The starting design is a 63-residue minibinder whose three helices sit against a bacterial pseudouridylate synthase. All structures and binding outcomes here are computed predictions, not measurements.

Target sequence: MTIDYLHPQEEFLRTLDIKTLLPQQPPFVMVGKLTFFDARKAITETLVSAENIFTNAGTFSASGLIENIAQTCAVRIGYVNQYVLQRGIQIGFIGAIRNLDIYRLAKVGERITTIVEVMEEVFGMTLAKAQVVCDEEVLVTAEMKIAVKEEERK

Starting binder: SITFKELVEDFKEVILKFWEREKRENGADVSFLEFVEYLYENYGKKAAVFQKLFIELIKELSQ

The binder's first helix lays L7, D10 and F11 around target S63. Its second brings L39 and Y43 against target F28, in a proline-rich loop. From the third, V49 and F50 reach hydrophobic target side chains while their backbone hydrogen-bonds to target E67. This design is the current lead until a mutant outranks it.

## Positions 7 and 50

Would L7M+F50K bind the target any differently from the current lead?

Prediction: Yes, far more weakly. Binder L7 originally rests on target A62, S63 and I66, and binder F50 among target F28, M30 and F54. The mutant cannot be placed reliably. A charge in that hydrophobic patch is a plausible cause, but the swaps are not separated.

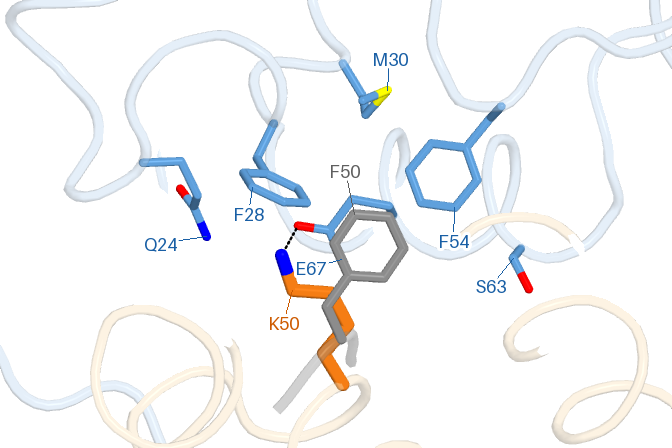
F50K near target F28, M30, F54 and E67, with the old side chain gray, the new one orange and target residues blue. Throughout, dashed lines are the polar contacts of just the one model drawn; the text follows the consensus of the predictions, so the two can differ.

## Positions 43 and 53

Would Y43F+L53G give me a better binder?

Prediction: No, a worse one. Without its hydroxyl, binder residue 43 keeps target Q25 and F28 but loses P27. Binder L53 only grazes target S63, though glycine there may destabilize helix 3. Either swap could be responsible.

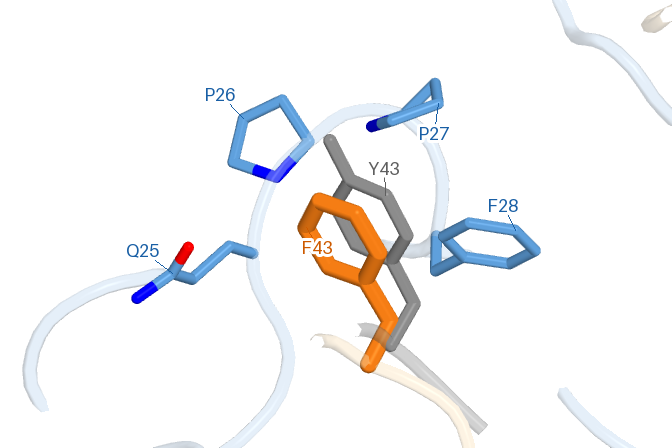
Y43F beside target Q25, P26, P27 and F28.

## Positions 47 and 52

Does A47F+K52P lose affinity for the target?

Prediction: Yes, a great deal. In the binder's loop, F47 gains packing against target Q24 and F28, but P52 gives up lysine's hydrogen bond to the backbone of target G95. Proline may also distort helix 3, or the new ring may crowd the loop.

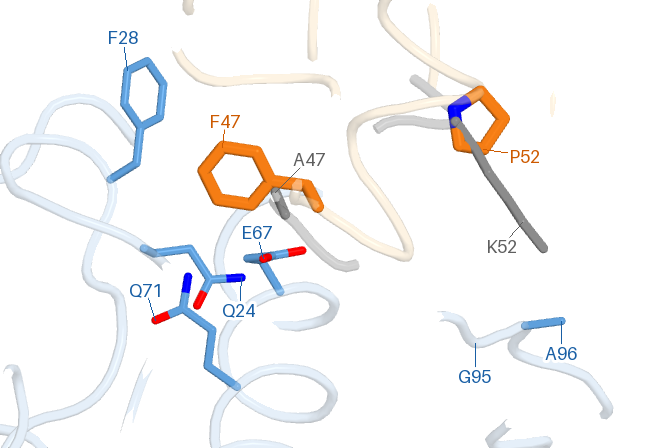
A47F+K52P with target Q24, F28, E67 and G95.

## Positions 49 and 50

With V49M+F50H, would the binder hold the target more firmly?

Prediction: No, less firmly. In helix 3, M49 keeps target I66 and I97 but loses A70. Binder H50 adds a hydrogen bond to the backbone of target S63 while leaving target F28 and M30. The polar bond apparently cannot repay the lost hydrophobic packing.

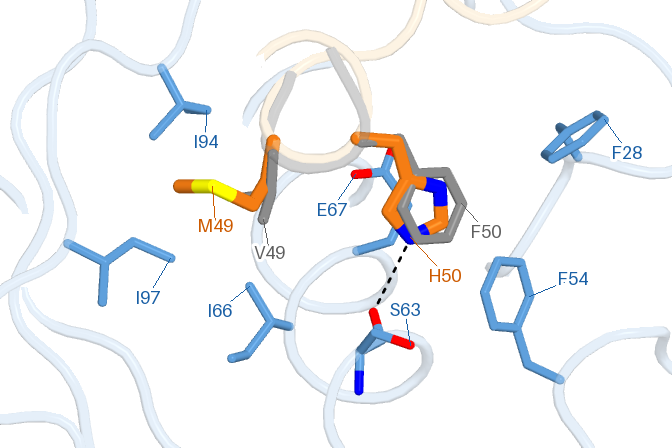
V49M+F50H among target F28, F54, S63, I66 and I97.

## Positions 7 and 11

Would L7E+F11Y be a gain or a loss for binding?

Prediction: A large loss. These helix 1 residues normally cover target F54, A62, S63 and I66. No dependable bound arrangement emerges for the mutant, so the reason is a guess: a carboxylate and a hydroxyl may be costly to bury here.

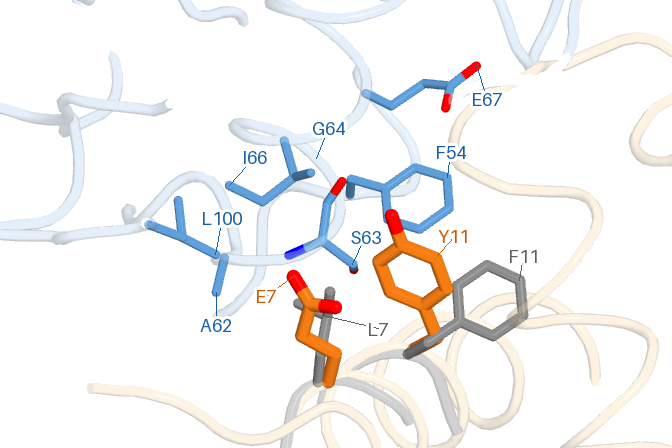
L7E+F11Y laid onto the earlier design's pose, near target F54, A62, S63 and I66.

## Position 43

Would Y43L change how strongly the binder binds?

Prediction: Yes, it binds much more weakly. The helix 2 tyrosine spans target Q25, P27 and F28, whereas leucine reaches only F28. This lone swap suggests that the target loop favors a broad, flat ring over a branched side chain.

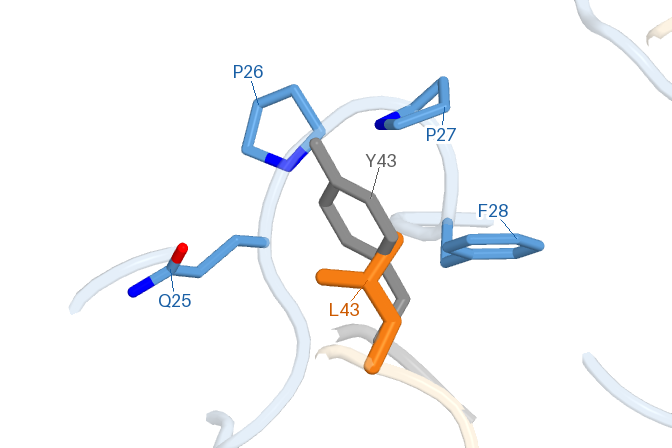
Y43L beside target Q25, P26, P27 and F28.

## Position 15

Would ordering I15F get me a better binder than I have now?

Prediction: No, a worse one. In helix 1, I15 only brushes target F54, while phenylalanine packs against target F28 and F54. However, binder F18, V49 and F50 lose target P27, I66 and M30, respectively. The larger ring seems to displace its neighbors.

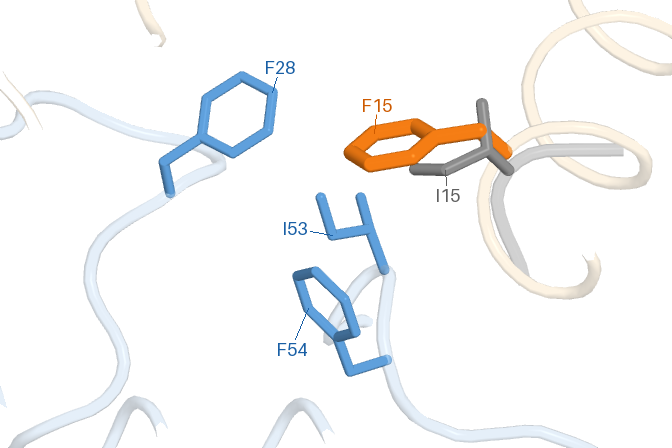
I15F near target F28, I53 and F54.

## Position 52

Does K52L cost the binder affinity?

Prediction: No, it gains affinity. This helix 3 position trades a hydrogen bond to the backbone of target G95 for packing on target I94, which binder A48 now also contacts. Covering that nonpolar strand residue is probably worth more than tethering a flexible lysine. This mutant becomes the current lead.

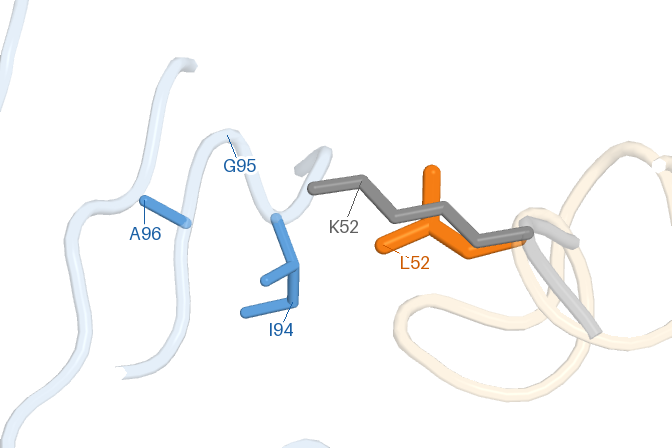
K52L beside target I94, G95 and A96.

## Positions 14 and 16

Would the binder grip more firmly with V14N+L16K?

Prediction: Yes, more firmly. In helix 1, N14 retains valine's contact with target F54 and adds hydrogen bonds to target N56 and S61. Binder residue 16 makes no lasting target contact in either form, so the amide is the likelier contributor, though it is not tested alone. Both swaps join the current lead.

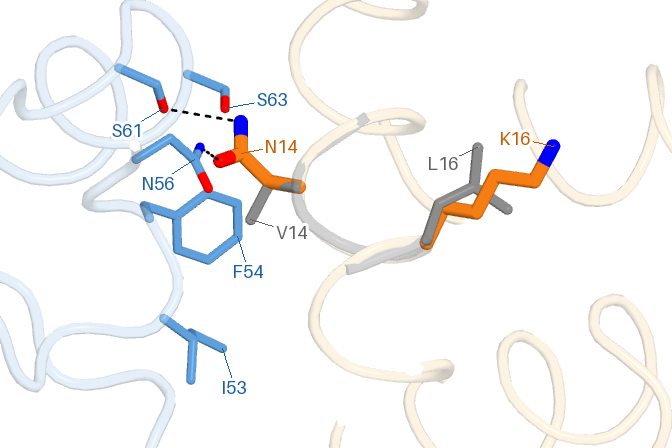
V14N+L16K with target F54, N56 and S61.

## Positions 47 and 48

Is A47S+A48Q a gain or a loss for binding?

Prediction: A gain. The binder's alanines offer little beyond a contact with target Q24. Now S47, in the loop, hydrogen-bonds to target Q24 and E67, while Q48, in helix 3, bonds to the backbone of target G92 and I94 and rests on F93. These additions seem to outweigh binder V49's lost backbone bond to target E67. Both swaps are carried forward.

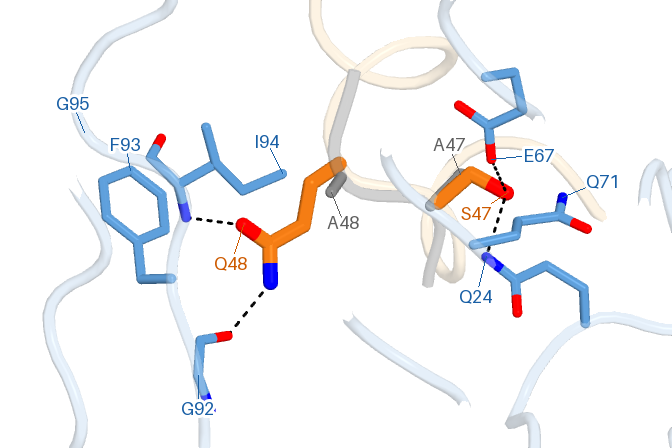
A47S+A48Q with target Q24, E67, G92, F93 and I94.

## Positions 10 and 50

Would D10E+F50Y bind any differently from the current lead?

Prediction: No, essentially the same. Binder E10 still hydrogen-bonds to target S63, exchanging a bond to target S61 for one to the A62 backbone. Binder Y50 keeps phenylalanine's packing partners but loses its backbone bond to target E67. The chemistry is largely conserved, and neither swap is kept.

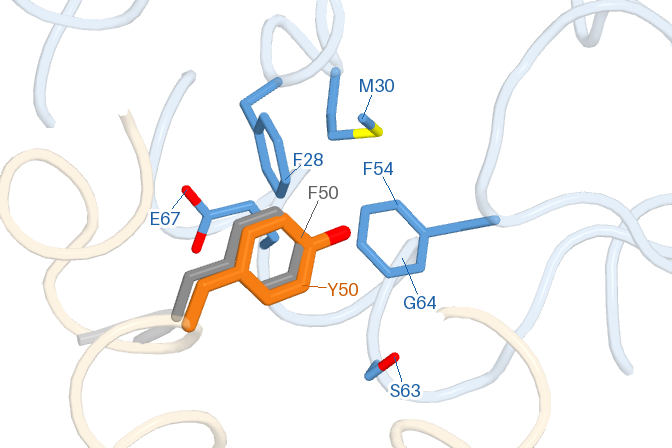
F50Y among target F28, M30, F54, S63 and E67.

## Positions 2 and 10

Would I2Q+D10N make a better binder?

Prediction: No, a far worse one. In the current lead, I2 touches target L100, and D10 hydrogen-bonds to target S61 and S63. The mutant finds no convincing placement. Losing the hydrophobic contact, the negative charge or both could explain this.

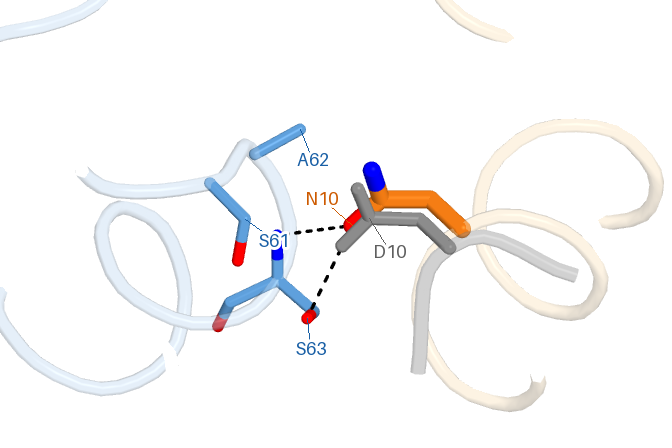
D10N beside target S61, A62 and S63.

## Position 11

Does the F11T mutant lose affinity?

Prediction: Yes, heavily. In helix 1, phenylalanine lies against target F54 and S63, while threonine keeps only F54. Binder K46 and S47 also lose hydrogen bonds to target Q25 and Q24, suggesting that the large ring helps seat the whole binder.

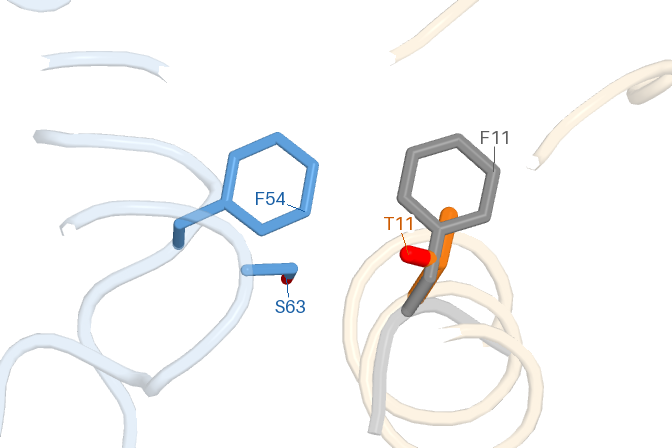
F11T beside target F54 and S63.

## Positions 42 and 46

Would N42S+K46M tighten the binder's hold?

Prediction: No, it loosens it greatly. Binder M46 preserves the packing on target P23 and the backbone bond to Q24, but cannot replace lysine's hydrogen bond to target Q25. Also in helix 2, S42 loses a glancing contact with Q25. That glutamine may matter, though such small changes hardly explain the size of the drop.

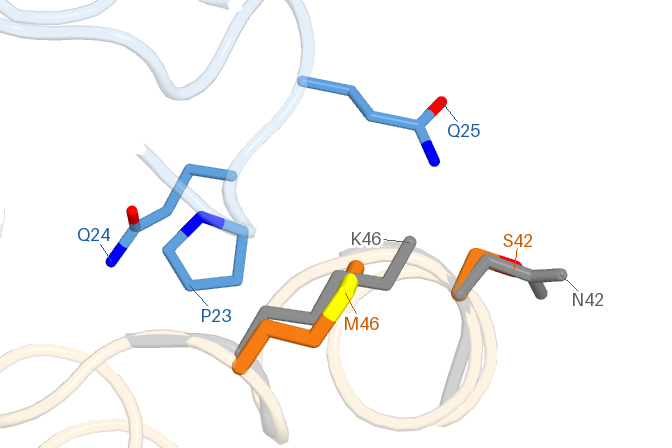
N42S+K46M beside target P23, Q24 and Q25.

## Positions 7 and 54

Would binding gain or lose from L7V+F54Y?

Prediction: It would lose badly. The shorter V7 in helix 1 keeps target I66 but no longer reaches A62 or S63. In helix 3, Y54 only skims target F28, where phenylalanine sat snugly. Looser packing at either site may explain why binder S47 and Q48 also shed hydrogen bonds.

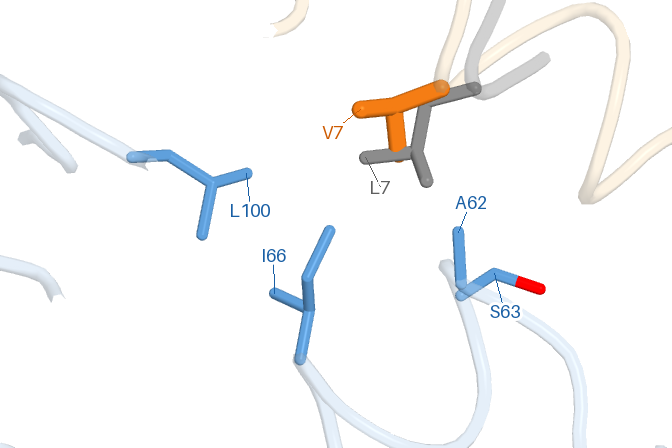
L7V near target A62, S63, I66 and L100.

## Positions 2 and 14

Would I2F+N14L alter the strength of binding?

Prediction: Yes, it becomes far weaker. Binder F2 shifts from target L100 to A62 and I102. Binder L14 touches target F54 and S61 but cannot hydrogen-bond to the serine, and binder D10 loses its own bond there. A disrupted polar network is plausible, but the bulkier F2 may contribute.

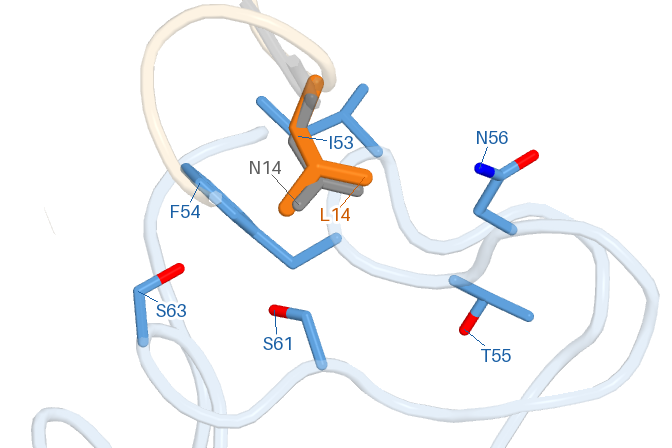
N14L near target F54, N56, S61 and S63.

## What does this target want from a binder?

The best design overall carries V14N+L16K+A47S+A48Q+K52L. It is predicted to bind far better than the start, with a confidently modeled interface.

Its sequence: SITFKELVEDFKENIKKFWEREKRENGADVSFLEFVEYLYENYGKKSQVFQLLFIELIKELSQ

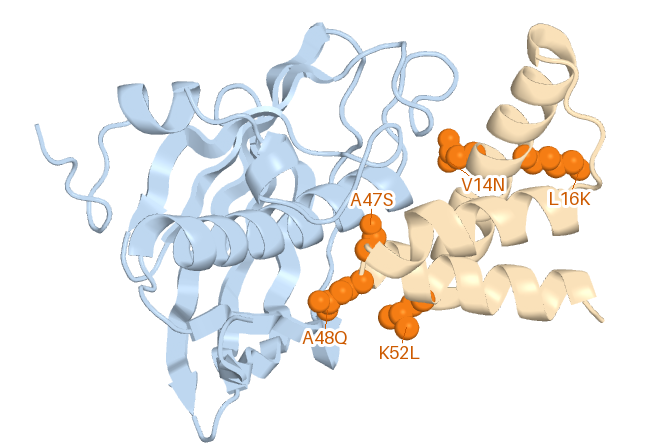
The whole final complex, with the target pale blue, the binder pale orange and side chains that differ from the start as orange spheres.

The predictions favor a hydrophobic center: leucine at binder position 7 and aromatic rings at 11, 43, 50 and 54, together covering target P27, F28, M30, F54 and I66. Single swaps support F11 and Y43 most directly, and favor leucine over lysine at 52, beside target I94.

Around that center, they favor hydrogen-bonding side chains, although this evidence comes from paired swaps. An acid at binder position 10 and asparagine at 14 suit the region of target S61 and S63. Lysine at 46 and serine at 47 meet target Q24, Q25 and E67, and glutamine at 48 reaches the target strand's backbone.

They disfavor shrinking binder residue 11 or 43 and putting a bulky ring at 15. More tentatively, they argue against charges at 7 or 50, glycine or proline within helix 3, and removing the polar groups at 14 or 46.